Designing an antibody Fv against a Pseudomonas cysteine hydrolase

This site on a Pseudomonas cysteine hydrolase poses a mixed chemical problem. Acidic side chains lie among small hydrophobic ones on its strands, beside an aromatic patch and a helix bearing both charges. A binder has to cover the nonpolar surface without leaving buried charges unpaired.

Target sequence: MTSYALTGAVIDDEGVTTIINEFTTSAARAAEWIRFYTGNSFTGTLILITTDIDGIKGKRRIVLDH

Starting Fv: VH: QVQLVQSGAEVKKPGSSVKVSCKASGGNFNFYAYGWVRQAPGQGLEWMGVIEPFRRITDYPQRFQGRVTITADESTATAYMELRSLRSDDTAVYYCARGRNLNSYKNNKEYWGQGTLVTVSS VL: DIQMTQSPSSLSASVGDRVTITCRASDMINNNLNWYQHKPGEAPKLLIYSASSLQTGVPSRFSGSGSGTDFTLTINNLQPEDFATYYCQQIYSSPLSFGGGTKVEIK

In silico complex, binder last:
């Protein structure tokens, strides 16, 4: 069982900051999040935390620069 | 300068269905919330429901949950509201609106469509 | 469901007047309240969000106050373009119900 948490803050194309706090056990869903934020007009920083039964497997820092 | 452009007026018979479209300009379509509000002649505003496409959330009033479906199509940046089993008291102007998701800070930019008149008559 | 009771249902006023519209929630909604202006043939327009925050582009003669269950929209120095129907809406819990509206008419 693997879980994915996406946290951080993004600034959209209207200059508005949104706090991101998403959770899923679907690898496909987590990939959709990353494609969405990196493929659209956002700036900011997100951290993707991947966790399994043995604990945290990874932290991926995602920098959004538009 | 986001614009929401709704489909044209419709005349429907009781018992049929209507599906109103709401095309949003601008990027990030799935990120925002799309709500639907109607106003019957001589009446106030009535909330019909909302979709948050990115979070895969829909929510409707109990009085409409059996008859209303709100959907979104990212590829065309279009939200839809379908109302089934139409009755004469469903005659109203239907508006779509784009709002912010729950976690947005200190900005509540909100955009409205022009409205779609749906007339239900025998 | 949270019921929003708005009063008065209508009022008559003159240009330059100060008008006050109230809205009461049947349960605690903290500051999760919006005020809208609606004119015939136009979409509703957001005036006030979070009970007291003025939306960008809305004149400062509009103000909102209140928290919890009791809320007030105040229009100072009423202008010809302010004759409209005003609605509160709670956004605390679904269904996101509107008040019944207040029609502000020219005296």
């Amino acid at each position: 069982m693997t879980s994915y948490a996406l946290t951080g803050a993004v600034i959209d194309d209207e200059g508005v900051t949104t706090i991101i706090n998403e959770f899923t056990t679907s690898a496909a869903r987590a990939a959709e999040w990353i494609r969405f934020y990196t493929g659209n007009s956002f700036t900011g920083t997100l951290i993707l935390i991947t966790t399994d039964i043995d604990g945290i497997k990874g932290k991926r820092r995602i920098v959004l620069d538009h | 300068q986001v614009q929401l452009v709704q489909s044209g007026a419709e005349v429907k018979k009781p018992g049929s269905s209507v599906k109103v479209s709401c095309k949003a300009s601008g990027g990030n379509f799935n990120f925002y919330a799309y709500g639907w509000v109607r106003q019957a002649p001589g009446q106030g505003l009535e909330w019909m429901g909302v979709i948050e496409p990115f979070r895969r959330i829909t929510d409707y009033p109990q009085r409409f949950q059996g008859r209303v479906t709100i959907t979104a199509d990212e590829s065309t940046a279009t939200a839809y509201m379908e109302l089934r089993s139409l009755r004469s008291d469903d005659t109203a102007v239907y508006y779509c609106a784009r709002g912010r998701n729950l976690n947005s800070y200190k900005n509540n930019k909100e955009y409205w469509g022009q409205g779609t008149l749906v007339t239900v008559s025998s | 469901d949270i019921q929003m009771t708005q009063s008065p249902s209508s009022l008559s006023a003159s240009v330059g007047d100060r008008v006050t519209i109230t809205c009461r929630a049947s349960d605690m909604i903290n500051n999760n309240l919006n005020w809208y202006q609606h004119k015939p043939g136009e979409a509703p327009k957001l005036l006030i969000y979070s009970a007291s925050s003025l939306q960008t582009g809305v004149p400062s003669r509009f103000s909102g106050s209140g928290s919890g269950t009791d809320f007030t929209l105040t229009i100072n120095n009423l202008q010809p373009e302010d004759f409209a129907t005003y609605y509160c809406q709670q956004i605390y819990s679904s269904p996101l119900s509107f008040g019944g509206g207040t029609k502000v008419e020219i005296k």

Every structure and every effect on binding described here is computed, not measured. Binder residues are marked VH or VL, unmarked residues belong to the target, and numbering runs sequentially along each chain. Each step is made on the best design so far and compared with it.

Step 1. Which way does affinity move with VH I57T? Result: Nowhere; it is predicted to stay about level. Neither isoleucine nor threonine makes a lasting contact with the target from this CDR-H2 position, which probably explains the indifference. The substitution is not kept.

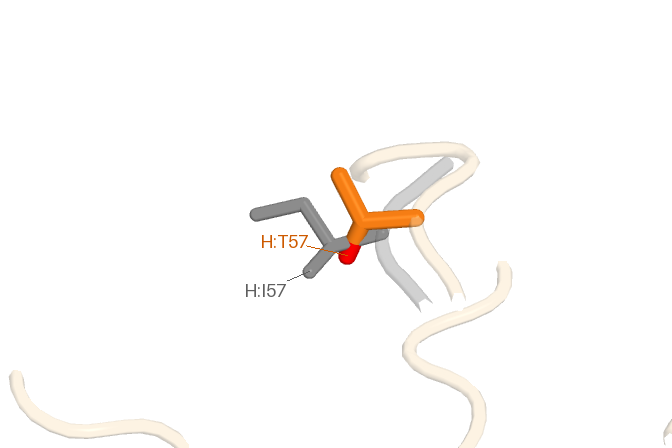
VH I57T, with the old side chain gray and the new one orange; target residues, blue in the close-ups, are too distant to appear here. In every panel, a dashed line is a polar contact in that particular model; some don't hold up in repeat predictions, and the text doesn't count them.

Step 2. Does binding go down after VH F54K, S104D and Y111W? Result: Yes, predicted binding goes down. Beforehand, VH Phe54 in CDR-H2 rests against Trp33, Phe36 and Tyr37, while in CDR-H3, VH Ser104 hydrogen-bonds to Thr18 and VH Tyr111 to Glu14. The variant cannot be placed reliably, so its contacts are unknown. A charge in the aromatic patch is one plausible cost, but no substitution can be singled out. All are dropped.

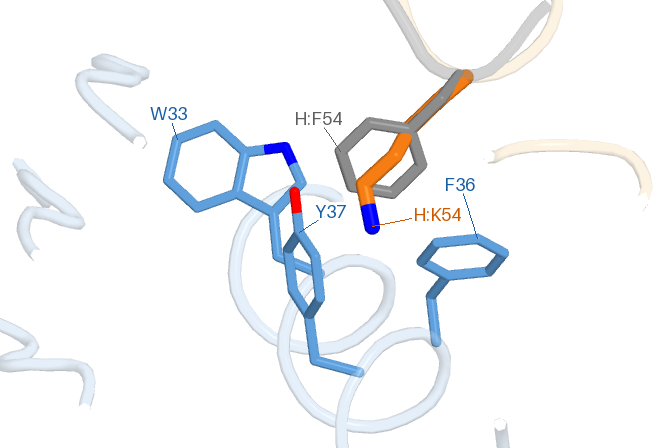
VH F54K beside Trp33, Phe36 and Tyr37, with the variant laid onto the earlier design's pose.

Step 3. In which direction do VH F54D, R100F and Y105L shift affinity? Result: Downward; affinity is expected to drop. Besides the aromatic contacts of VH Phe54, this puts at risk two CDR-H3 features: the salt bridges from VH Arg100 to Asp12 and Glu14, and the packing of VH Tyr105 against Ile19. No trustworthy pose emerges, so a penalty for burying aspartate is only an inference. The starting design stays.

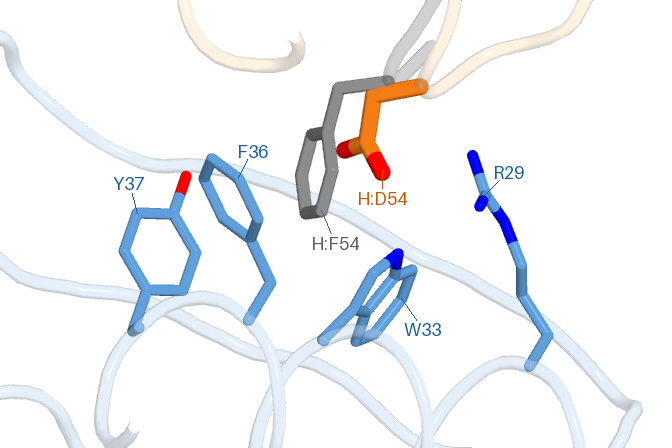
VH F54D near Arg29, Trp33, Phe36 and Tyr37, with the variant superimposed on the earlier pose.

Step 4. Is binding enhanced by VH F31Y, R56P and R100M? Result: No, it is predicted to be diminished. VH Phe31 in CDR-H1 normally nestles among Thr18, Phe36, Tyr37 and Phe42, and VH Arg56 in CDR-H2 pairs with Glu32. A buried hydroxyl, a loop constrained by proline or the removal of two salt-bridging arginines could each hurt, but the variant's placement is too uncertain to tell. None is kept.

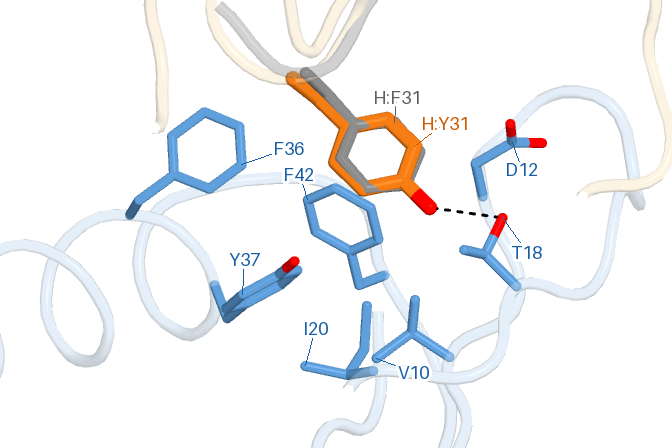
VH F31Y among Val10, Asp12, Thr18, Ile20, Phe36, Tyr37 and Phe42.

Step 5. Is the VH N101L variant a stronger binder than the best design so far? Result: No, it is modelled as roughly equivalent. VH Asn101 in CDR-H3 only grazes Thr18, and leucine finds no consistent partner, so the added hydrophobic surface seems to go unused. Asparagine stays.

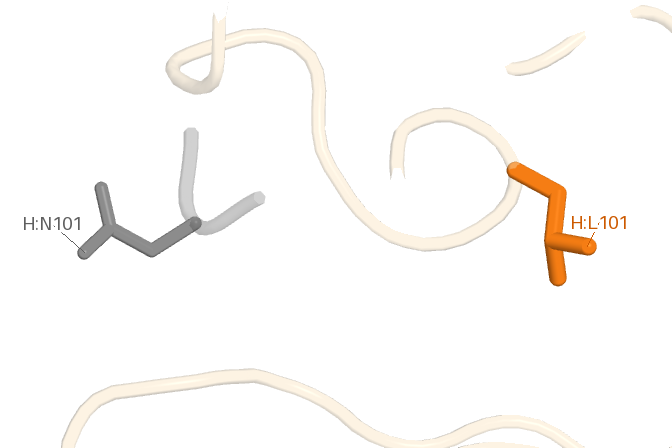
VH N101L, with the old binder laid onto the new pose and no target residue near enough to draw.

Step 6. What happens to binding if VH N103F is introduced? Result: Predicted binding stays put. VH Asn103 in CDR-H3 lies against Ile19 and hydrogen-bonds to its backbone, whereas phenylalanine merely brushes Thr17, Thr18 and Ile19. The backbone bond between VH Tyr105 and Thr17 also disappears. The contacts do not explain why these losses cost so little. The substitution is set aside.

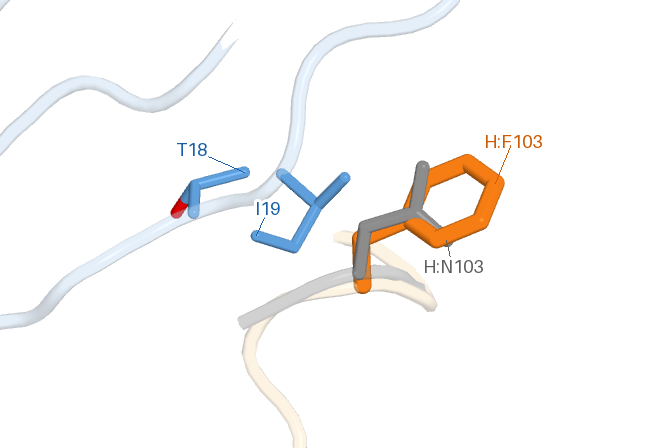
VH N103F next to Thr18 and Ile19.

Step 7. Which way does affinity move with VH N30F and R100N? Result: Neither way; computed affinity is about the same. In CDR-H1, VH Asn30 packs against Phe36, which the phenylalanine only skims. VH Asn100 retains the arginine's contact with Val16 but loses both salt bridges. Those bridges may be worth little, as is common for ion pairs near water, unless the two substitutions offset each other. Neither is kept.

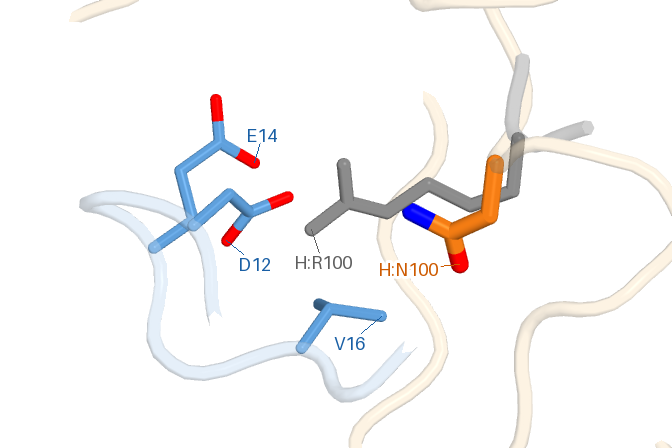
VH R100N with Asp12, Glu14 and Val16.

Step 8. Does binding fall after VH R56G? Result: No, it is predicted to stay level. VH Arg56 forms a salt bridge with Glu32 but also lies against the positively charged Arg29. Glycine leaves only a faint contact with Arg29, so an attraction and a repulsion vanish together and may roughly cancel. The starting design remains in place.

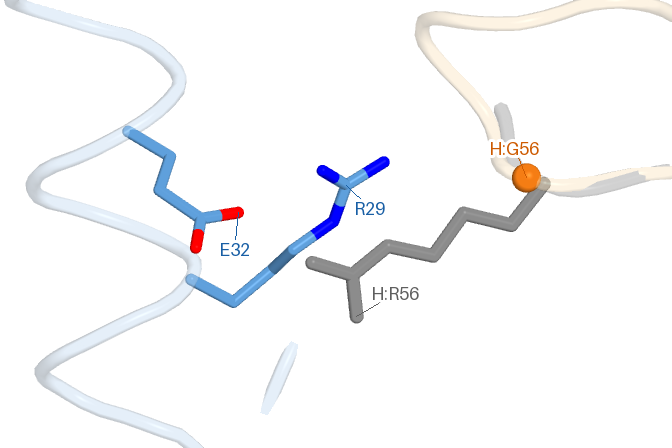
VH R56G facing Arg29 and Glu32.

Step 9. In which direction does VH F54L shift affinity? Result: Upward, and by a large predicted margin. Leucine keeps the backbone hydrogen bond to Arg29 and the packing against Phe36 and Tyr37, while giving up Trp33. Its neighbour VH Arg55 gains a backbone hydrogen bond to Arg29. A smaller side chain that is still hydrophobic may let CDR-H2 settle more comfortably on the helix. The substitution is carried forward.

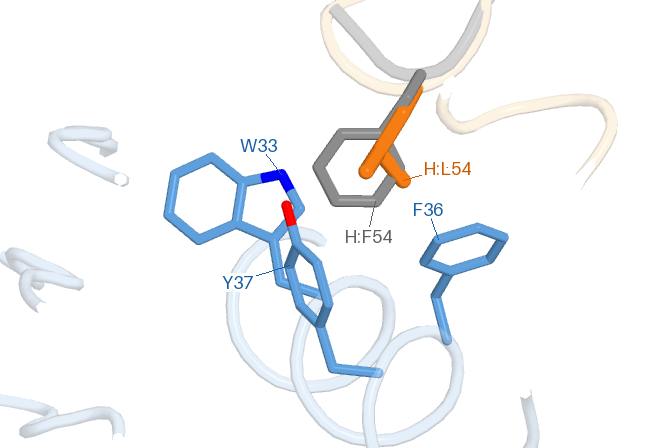
VH F54L with Trp33, Phe36 and Tyr37.

Step 10. Is binding enhanced by VH N28I and S104N? Result: Yes, predicted binding is enhanced. VH Asn28 in CDR-H1 touches Phe42 and hydrogen-bonds to Asp13 and the Ser41 backbone. Isoleucine trades those bonds for broader packing across Asp13, Phe36, Asn40, Ser41 and Phe42. VH Asn104 rests on Thr18 without the serine's hydrogen bond, and VH Asn107 gains contact with Val16. The wider nonpolar coverage is a plausible cause, though it is not tested alone. Both substitutions are carried forward.

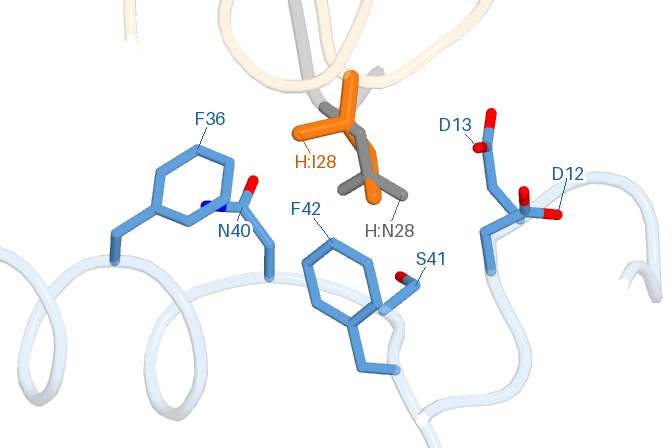
VH N28I with Asp12, Asp13, Phe36, Asn40, Ser41 and Phe42.

Step 11. Do VH Y34R and R98K make a stronger binder than the best design so far? Result: No, a weaker one is predicted. VH position 34 in CDR-H1 has no persistent target contact either way, and VH Lys98 in CDR-H3 preserves the salt bridge to Glu14. However, VH Tyr111 loses its hydrogen bond to Glu14 as VH Tyr32 comes against that residue, hinting at a less favorable arrangement around the acid. The pair is dropped.

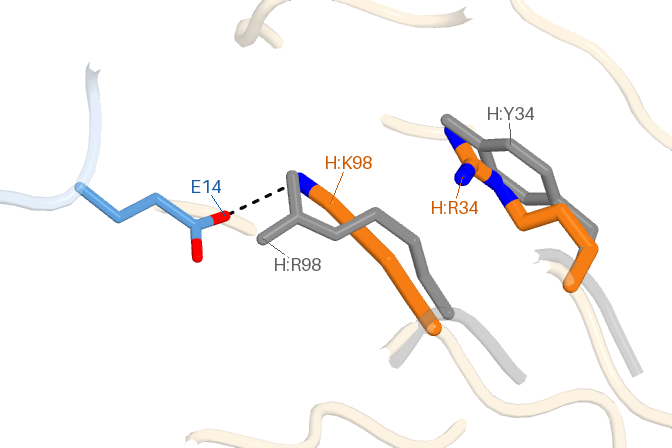
VH R98K and Y34R, shown with Glu14.

Step 12. What happens to binding with VL N30S? Result: Modelled binding holds steady. Neither residue engages the target from this CDR-L1 position, and the accompanying loss of contact between VH Asn107 and Val16 appears to matter little. The substitution is not kept.

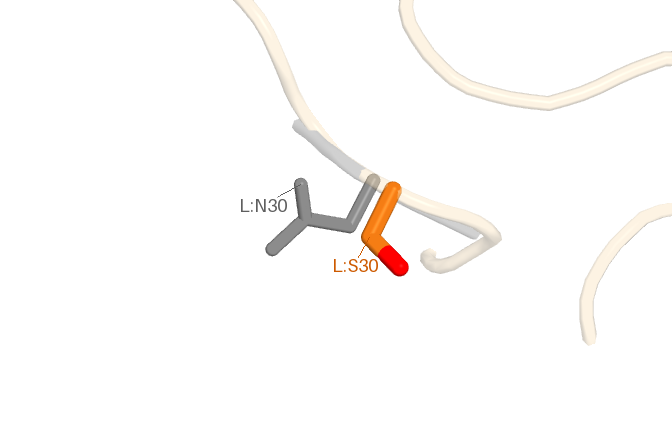
VL N30S, with no target residue close enough to show.

Step 13. Which way does affinity move with VH I28N, Y32F and L54F? Result: Sharply downward, in the prediction. VH Asn28 reaches only Asn40 and Phe42, and VH Phe54 returns to Trp33. Lacking a hydroxyl, VH Phe32 in CDR-H1 loses the hydrogen bond to Asp13. Contacts from VH Phe31 to Asp12 and from VH Asn107 to Val16 also go. Undoing step 9 probably contributes, so the hydroxyl's own worth remains unclear. All three are dropped.

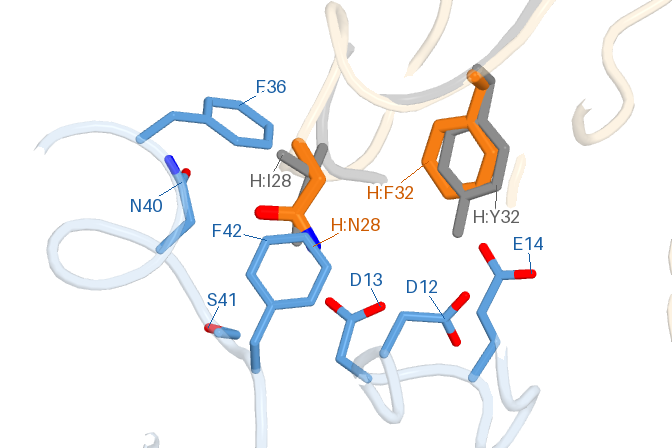
VH I28N and Y32F with Asp12, Asp13, Glu14, Phe36, Asn40, Ser41 and Phe42.

Step 14. Does binding go down after VH F31W, Y34R and R56Y? Result: No, it is predicted to go up instead. VH Trp31 keeps the phenylalanine's contacts, extends to Val10 and Ile20, and hydrogen-bonds to Asp12. An indole, with its broad face and NH donor, seems suited to a hydrophobic pocket edged by an acid. VH Tyr56 hydrogen-bonds to Glu32 and lies against Arg29 without charge repulsion, while VH Arg34 makes no lasting contact. The gain comes despite lost contacts from VH Leu54 to Tyr37, lost packing of VH Arg55 against Glu22, and a broken salt bridge from VH Arg100 to Asp12. Credit cannot be divided here, and all three are carried forward.

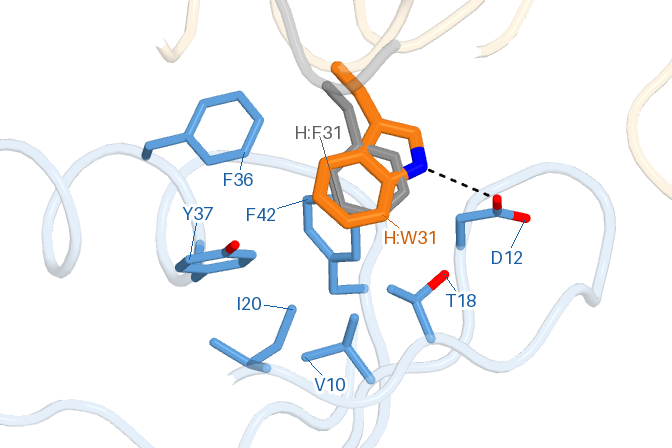
VH F31W among Val10, Asp12, Thr18, Ile20, Phe36, Tyr37 and Phe42.

Step 15. In which direction do VH Y56R and R100L shift affinity? Result: Neither; it is expected to be essentially unchanged. VH Arg56 restores both the Glu32 salt bridge and the like charge beside Arg29. VH Arg100 by now only grazes Asp12, and leucine there has no steady partner. This suggests that the previous gain depends little on VH Tyr56. Neither substitution is kept.

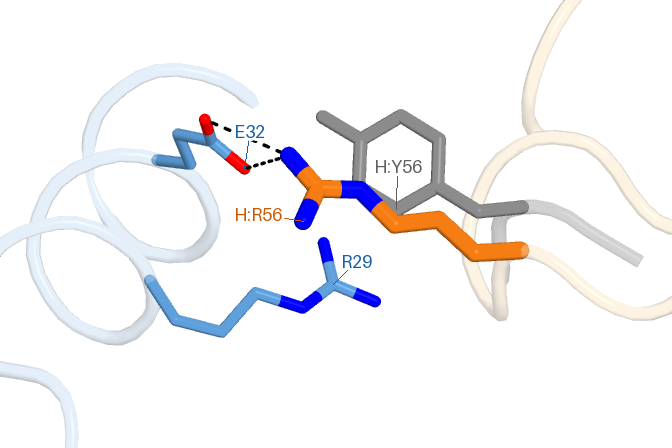
VH Y56R beside Arg29 and Glu32.

The best design overall is that of step 14, which carries VH N28I, F31W, Y34R, F54L, R56Y and S104N. It is predicted to bind far better than the start, and its interface is modelled with confidence.

Final Fv: VH: QVQLVQSGAEVKKPGSSVKVSCKASGGIFNWYARGWVRQAPGQGLEWMGVIEPLRYITDYPQRFQGRVTITADESTATAYMELRSLRSDDTAVYYCARGRNLNNYKNNKEYWGQGTLVTVSS VL: DIQMTQSPSSLSASVGDRVTITCRASDMINNNLNWYQHKPGEAPKLLIYSASSLQTGVPSRFSGSGSGTDFTLTINNLQPEDFATYYCQQIYSSPLSFGGGTKVEIK

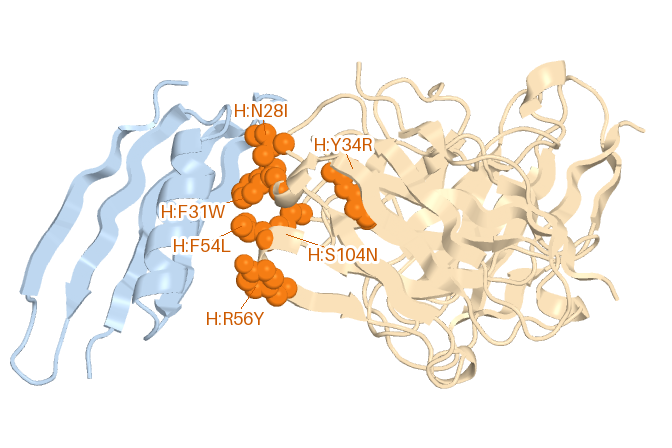
The whole final complex, with the target pale blue, the binder pale orange and the side chains that differ from the start as orange spheres.

What does this target want from a binder? The predictions favor well-fitted hydrophobic side chains around Phe36. The clearest case is leucine in place of phenylalanine at VH 54. Isoleucine at VH 28 and tryptophan at VH 31 also appear favored, although each arrives with other substitutions. Around this core, the favored design gives the target's acids polar partners: VH Tyr32 for Asp13, VH Arg55 for Glu22, VH Arg98 and the backbone of VH Lys109 for Glu14, and VH Asn108 for both Asp12 and Glu14.

VH 56 accepts arginine, tyrosine or glycine, and VH 100 does not appear to need its charge. The substitutions tried at VH 57, 101 and 103 and at VL 30 bring no predicted gain. On the weaker evidence of combined substitutions, the predictions argue against a charge at VH 54, proline at VH 56, and changes that disturb the hydrogen bonds from VH Tyr32 to Asp13 or around Glu14.